Mutations in a minibinder against a Sphingomonas ASCH domain-containing protein

The target is an ASCH domain-containing protein from Sphingomonas.

Target sequence: MTAHSDRPTFEPPERALMVREPYVSLILTHRKTWELRASATKLRGRIGLIRSGSGLIVGECEIVDVLGPLTLRQLRDTSFISAAERDEIAREDKPPYVARDGQSKTFAWVVDNPIIYDEPIPYRHPSGAIIFVDLTRPGVLCSEASPSAQERQPRLF

Starting binder sequence: DKKKELDDIIEYLMDMSEEELDLYGGDSLLKEIVYGLGKDEELKNYFAKRYIEMYKEKMGEFSERKRELLIESFKNAVEDFENYEEIMKEIQ

Structure prediction before any mutation:
Amino acid sequence: MTAHSDRPTFEPPERALMVREPYVSLILTHRKTWELRASATKLRGRIGLIRSGSGLIVGECEIVDVLGPLTLRQLRDTSFISAAERDEIAREDKPPYVARDGQSKTFAWVVDNPIIYDEPIPYRHPSGAIIFVDLTRPGVLCSEASPSAQERQPRLF
Amino acid sequence: DKKKELDDIIEYLMDMSEEELDLYGGDSLLKEIVYGLGKDEELKNYFAKRYIEMYKEKMGEFSERKRELLIESFKNAVEDFENYEEIMKEIQ
Repeated sequence: MTAHSDRPTFEPPERALMVREPYVSLILTHRKTWELRASATKLRGRIGLIRSGSGLIVGECEIVDVLGPLTLRQLRDTSFISAAERDEIAREDKPPYVARDGQSKTFAWVVDNPIIYDEPIPYRHPSGAIIFVDLTRPGVLCSEASPSAQERQPRLF
Repeated sequence: DKKKELDDIIEYLMDMSEEELDLYGGDSLLKEIVYGLGKDEELKNYFAKRYIEMYKEKMGEFSERKRELLIESFKNAVEDFENYEEIMKEIQ
């Protein structure tokens, strides 16, 4: 087989975003396209998606835009978040992330083009990593199940 | 344990490449940490103190650009802290 020169091969993404269930599954099935975060990011393009707490990269998508800060009205009116998120925002009567003075600090990282992996990719969670994991760091990608599947994200988050 | 988790997180941030810090906008990672601390003023003060300490310990090894990114990210993360002016005076 001459895979190096004649055929494209799968190359894992360079970084992956940690997302909790059910939101990671909703992104992967294209039922949620706004991932709500406390700040903007310059990151665009291909990212992996880690099911938080699983030790597995379960798919990928693309960050195509960042919107915000979003107002409460924008968050209540959108169809791009889950029903659970809409219900929580309505119950709390404020954006998920706010400054001390009550101004919104909620941004939508707009994701698109999800791909569900037929075989999730195991990874070793680097100590202290939050939000994103740099998959190019030595030892992070491996073919074996990782102890990091049993390590949770820091309890503070 | 919470203080240990913060130490690990801060160390991870200090070890990030300049390219990664620049791509992520710098401040998005720290703002998520601060939001996780909520209203816990003791842990917020601990976070700021440890960030400054580790920054000062390692800054001699950082490029000028990485120093700028780490300072700007920190500034944006702590901008709403009651002791913001004191904190920023100490790191600069």

The structures and binding outcomes described here are all computed, not measured.

The first candidate carries E32I and D80E. Binder Glu32, in helix 3, hydrogen-bonds to the target's Ala38 backbone and packs against Ala38 and Ile131, while loop residue Asp80 contacts target Arg100. The pair seems to hurt predicted binding, so the starting design remains the reference. Glu80 preserves its contacts, and Ile32 meets target Trp109 and Ile131 but cannot form the hydrogen bond. That loss may matter, although neither mutation is tested alone.

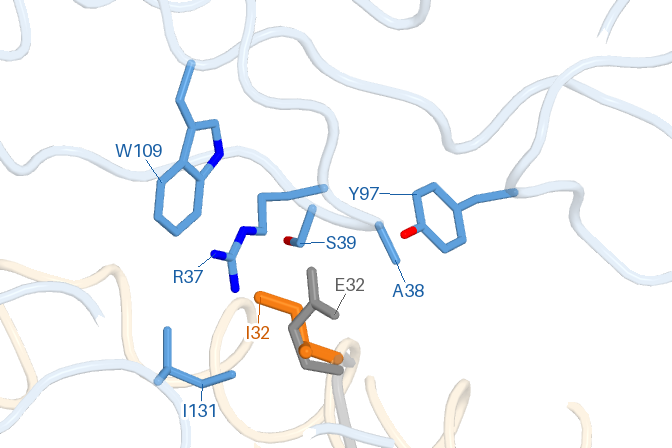
E32I near target Ala38, Trp109 and Ile131, with the old side chain gray, the new one orange and target residues blue. The close-ups each come from a single predicted structure, whose polar contacts are dashed; some don't hold up in repeat predictions, and the text doesn't count them.

L6F and I9M alter helix 1, where Leu6 touches target Leu156 and Ile9 touches target Gly128, Ile130, Pro154 and Phe157. Their effect on predicted binding is about neutral, and neither is kept. Phe6 finds no lasting partner and Met9 retains only Gly128 and Ile130. New packing between binder Leu23 and target Leu43 may compensate.

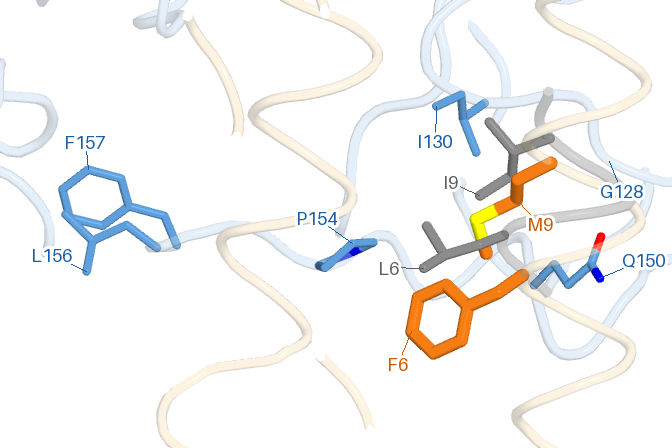
L6F and I9M near target Gly128, Ile130, Leu156 and Phe157.

L29Q replaces a helix 3 leucine that rests on target Ile131. The binder bearing it is predicted to hold the target better and becomes the reference. Gln29 lies against target Ile130 instead, and binder Asp8 gains contact with target Ser127. Glutamine may suit this spot by combining a packing stem with a water-compatible tip.

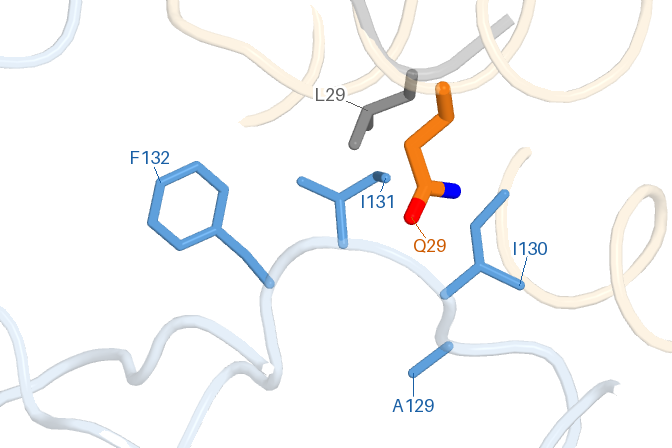
L29Q near target Ile130 and Ile131.

E20K reverses a helix 2 charge that sits against the similarly charged target Asp134. With it in place, the modelled binder underperforms the reference. Lys20 still touches Asp134 and hydrogen-bonds to target Thr136, but binder Leu23 loses backbone hydrogen bonds to target Thr41 and Lys42. This loss probably outweighs any relief of repulsion.

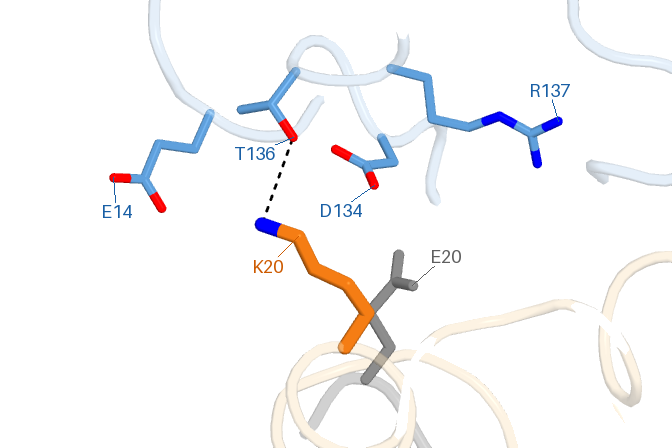
E20K near target Asp134 and Thr136.

Y12L removes a helix 1 tyrosine that packs against target Pro126, Gly128, Ala129 and Arg137 and hydrogen-bonds to the Asp134 backbone. Predicted recognition of the target is far poorer than in the reference. No reliable binding arrangement emerges, which suggests that the ring and its hydroxyl anchor the binder.

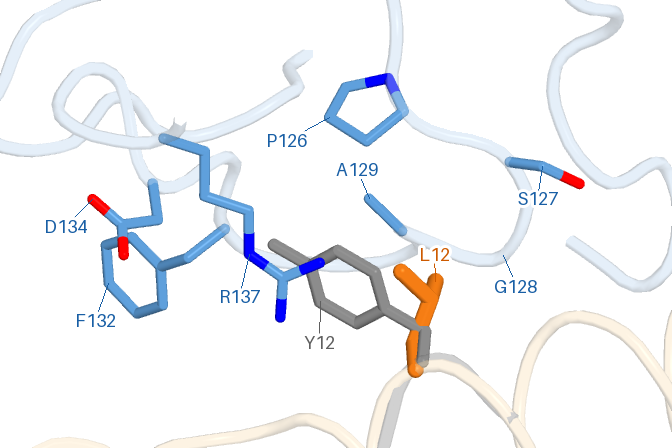
Y12L, overlaid on the reference pose, near target Pro126, Gly128, Asp134 and Arg137.

E32M changes a glutamate that, in the current reference, only packs against target Ile131. If it is applied, computed binding stays roughly flat, and the reference stands. Met32 touches both Ile130 and Ile131 of the target, so a flexible, uncharged side chain appears acceptable without adding benefit.

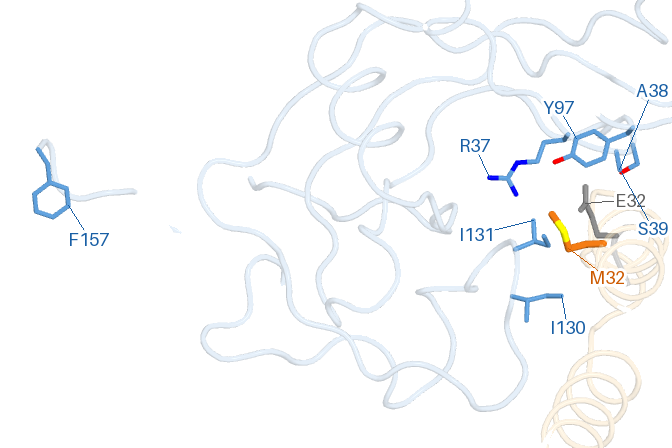
E32M near target Ile130 and Ile131.

E32R puts a positive charge on the same glutamate position beside target Ile131. It seems to weaken predicted binding. Arg32 hydrogen-bonds to target Tyr97 but approaches target Arg37, and binder Leu23 loses its backbone bond to target Lys42. Repulsion between the arginines is a plausible cause.

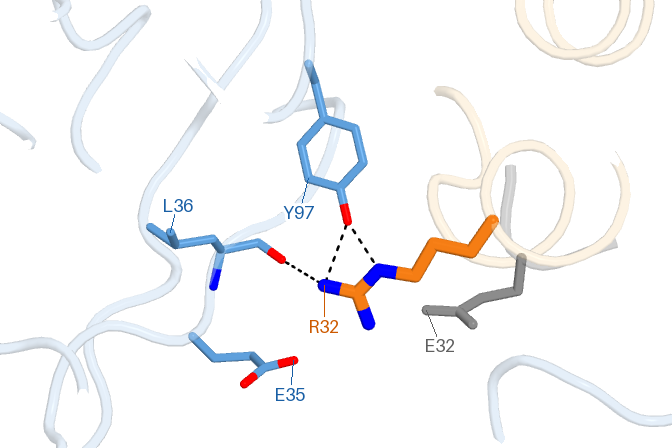
E32R near target Tyr97, with the old binder overlaid on the new pose.

I33E replaces a helix 3 isoleucine that leans on target Ile130. The predicted effect on binding is negative. Glu33 keeps that contact and forms a salt bridge with target Arg152, but the binder shifts, and its helix 1 loses packing against target Pro126, Arg137 and Leu156. A charge in this hydrophobic area may draw the binder out of position.

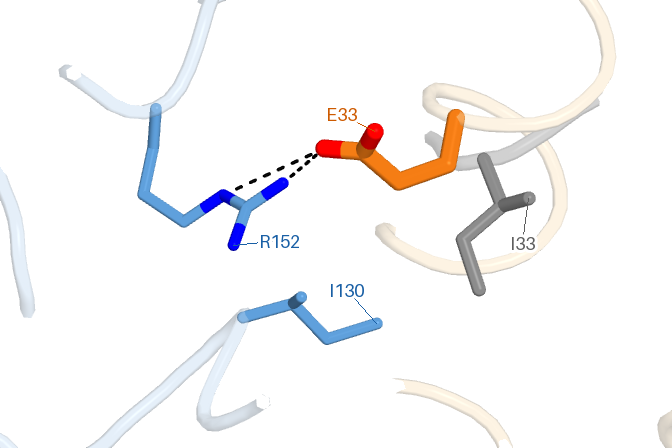
I33E near target Ile130 and Arg152, with the old binder overlaid on the new pose.

Y35R exchanges a helix 3 ring that lies against target Tyr97. The resulting binder is expected to bind less well than the reference. Arg35 hydrogen-bonds to the target's Pro96 backbone, while the ring contact disappears, as does the bond from binder Asp80 to target Arg100. The new bond apparently cannot replace aromatic packing.

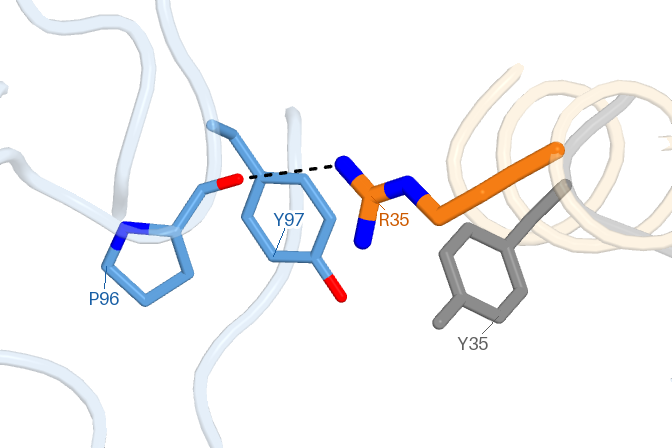
Y35R near target Pro96 and Tyr97, with the old binder overlaid on the new pose.

Q29N shortens the glutamine on target Ile130, and the accompanying E82G removes a loop glutamate paired with target Arg100. With both in place, the binder is predicted to fall short of the reference. Asn29 touches target Ile130 and Ile131 and hydrogen-bonds to Arg37 and the Ile130 backbone, whereas Gly82 has no stable contact. The lost salt bridge or a looser loop could be responsible, but the two mutations cannot be separated.

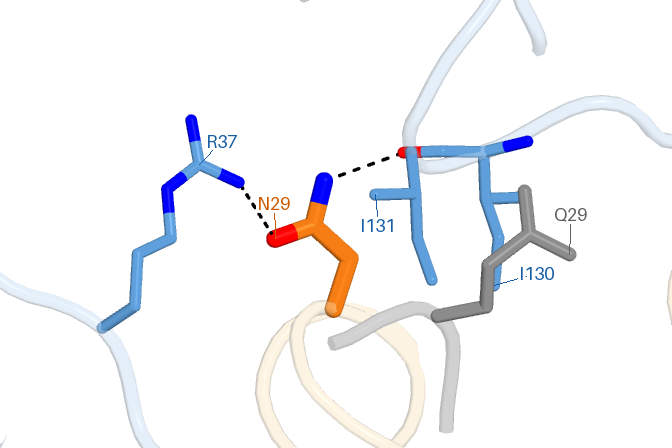
Q29N near target Arg37, Ile130 and Ile131, with the old binder overlaid on the new pose.

Q29S trims the same Ile130-facing glutamine further. In this variant, computed recognition is poorer than in the reference. Ser29 still touches target Ile130, so the contacts offer little explanation, though serine's smaller surface and weaker helix preference could contribute.

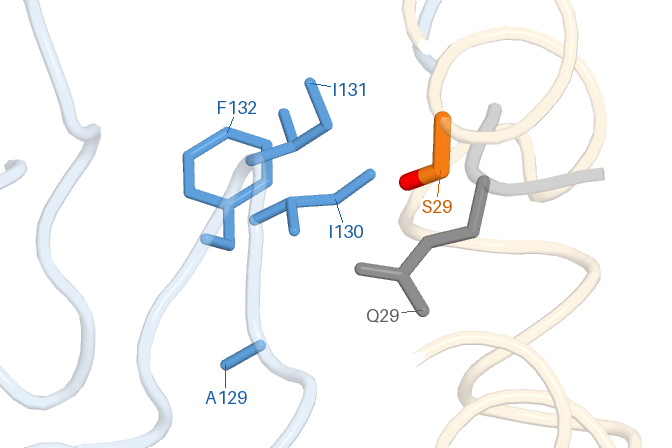
Q29S near target Ile130 and Ile131.

D27Y and E32K both fall in helix 3, where Asp27 grazes target Ser39 and Glu32 touches target Ile131. If they are applied, predicted binding drops sharply. Tyr27 finds no consistent partner, Lys32 lies near target Arg20, and the displaced binder loses contacts with target Tyr97 and Arg100. Repulsion would fit the E32R result, although D27Y may share the blame.

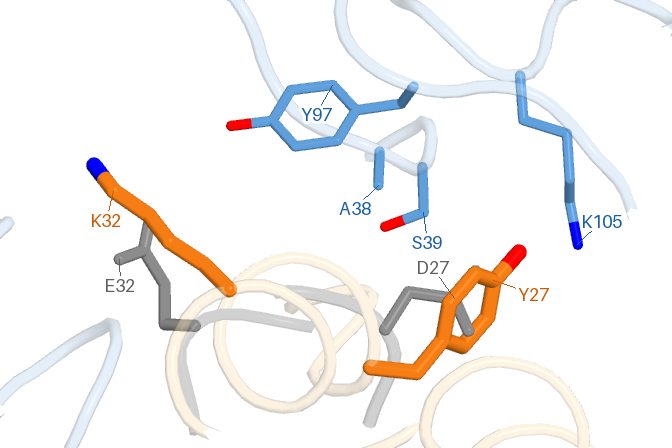
D27Y and E32K near target Ala38, Ser39 and Tyr97, with the old binder overlaid on the new pose.

K31I and Y35F change residues a turn apart in helix 3, with Lys31 just brushing target Ser39 and Tyr35 resting on target Tyr97. The pair seems to help predicted binding and joins L29Q in the reference. Ile31 packs against target Ala38, and Phe35 covers Ala38, Tyr97 and Val98. Together they probably form a better nonpolar patch, though neither can be credited alone.

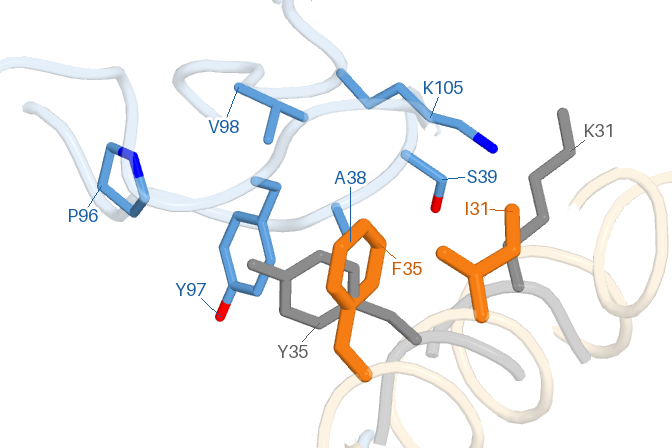
K31I and Y35F near target Ala38, Tyr97 and Val98.

Y12F deletes the hydroxyl from the tyrosine that spans target Pro126 to Ala129 and reaches Asp134 and Arg137. Its effect on computed binding is unfavorable. Phe12 retains only Gly128 and Ala129, and the bond to the Asp134 backbone is gone. The hydroxyl likely helps seat the ring.

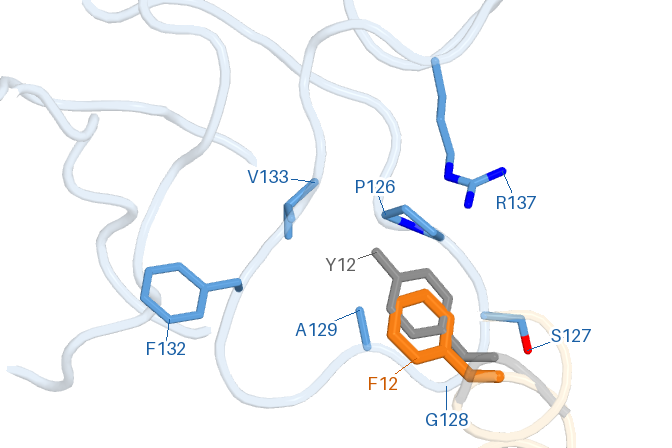
Y12F near target Pro126, Gly128, Ala129 and Arg137.

L6P and L37Q replace leucines in helices 1 and 3, the first packed against target Leu156 and the second only skimming it. The binder bearing them is predicted to attach more weakly than the reference. Neither new residue keeps a steady hold on the target. Proline may distort helix 1 and glutamine may weaken hydrophobic packing, but their shares are unresolved.

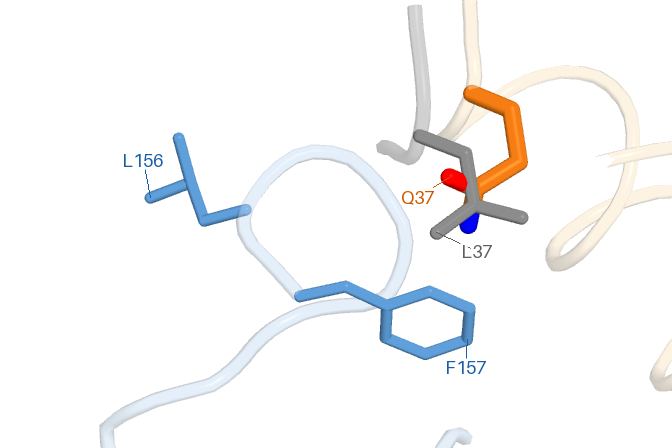
L37Q near target Leu156 and Phe157.

Y84F alters a helix 6 residue with no persistent target contact. With it in place, the modelled binder roughly matches the reference, which is retained. Phe84 also stays clear of the target, probably explaining the indifference.

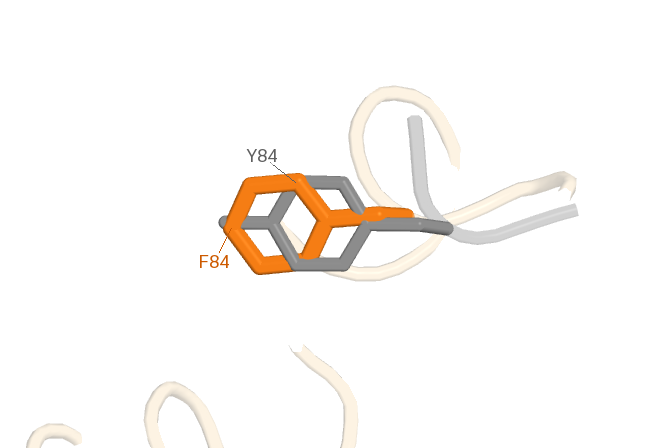
Y84F, with no target residue close enough to be drawn.

Y12W enlarges the ring that packs against target Pro126, Gly128, Ala129 and Arg137 and bonds to Asp134. Predicted recognition is much poorer than in the reference. Trp12 keeps the packing partners but lacks the hydrogen bond, and binder Asp8 leaves target Ser127. The missing bond alone does not explain a larger drop than with Y12F, so the bulkier ring may also fit badly.

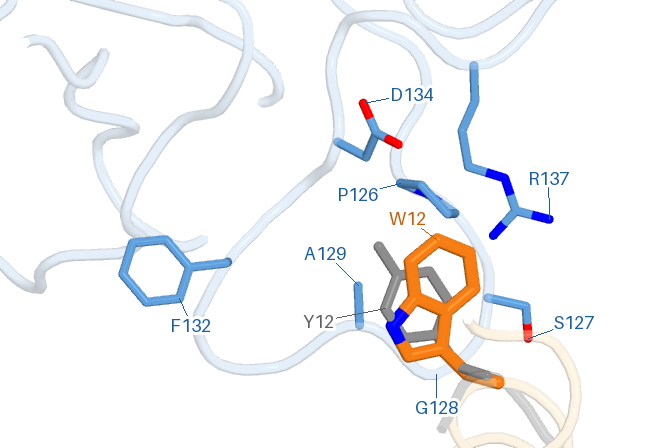
Y12W near target Pro126, Ser127, Asp134 and Arg137.

I33V shortens the helix 3 isoleucine that now touches target Ile130 and Phe157. If it is applied, predicted binding rises, and this candidate becomes the reference. Val33 retains only Phe157, while binder Phe35 gains target Lys105. A smaller, still nonpolar side chain may let the helix settle more favorably.

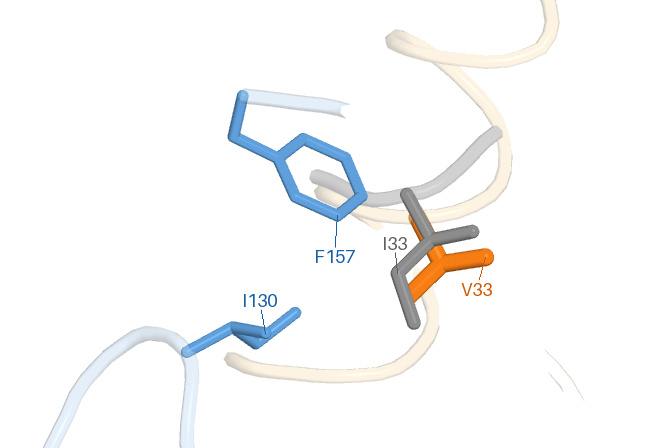
I33V near target Ile130 and Phe157.

The best design carries L29Q, K31I, I33V and Y35F. It is predicted to bind far better than the starting design, and its interface is modelled with confidence.

Final binder sequence: DKKKELDDIIEYLMDMSEEELDLYGGDSQLIEVVFGLGKDEELKNYFAKRYIEMYKEKMGEFSERKRELLIESFKNAVEDFENYEEIMKEIQ

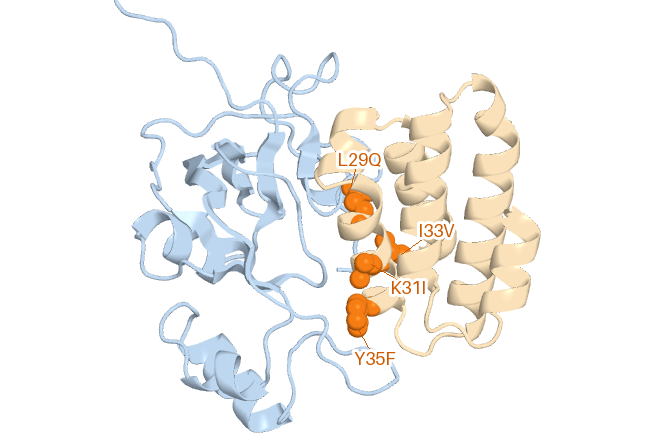
The whole final complex, with the target pale blue, the binder pale orange and side chains that differ from the start as orange spheres.

The predictions favor tyrosine at binder position 12, packed on the target's Pro126 to Ala129 loop and bonded to the Asp134 backbone. Along helix 3, they favor glutamine at 29 against target Ile130, valine at 33 against Phe157, and the nonpolar pair Ile31 and Phe35 over Ala38, Tyr97 and Val98. Position 32 accepts glutamate or methionine. Supporting contacts run from binder helix 1 to target Pro154 through Leu156, from the binder's Leu23 backbone to target Thr41 through Leu43, and from binder Asp22, Glu79 and Asp80 to target Lys42, Lys105 and Arg100, respectively. The predictions argue against leucine, phenylalanine or tryptophan at 12, serine at 29, glutamate at 33, and positive charge at 20, 32 or 35, even where the replacement gains a hydrogen bond or salt bridge.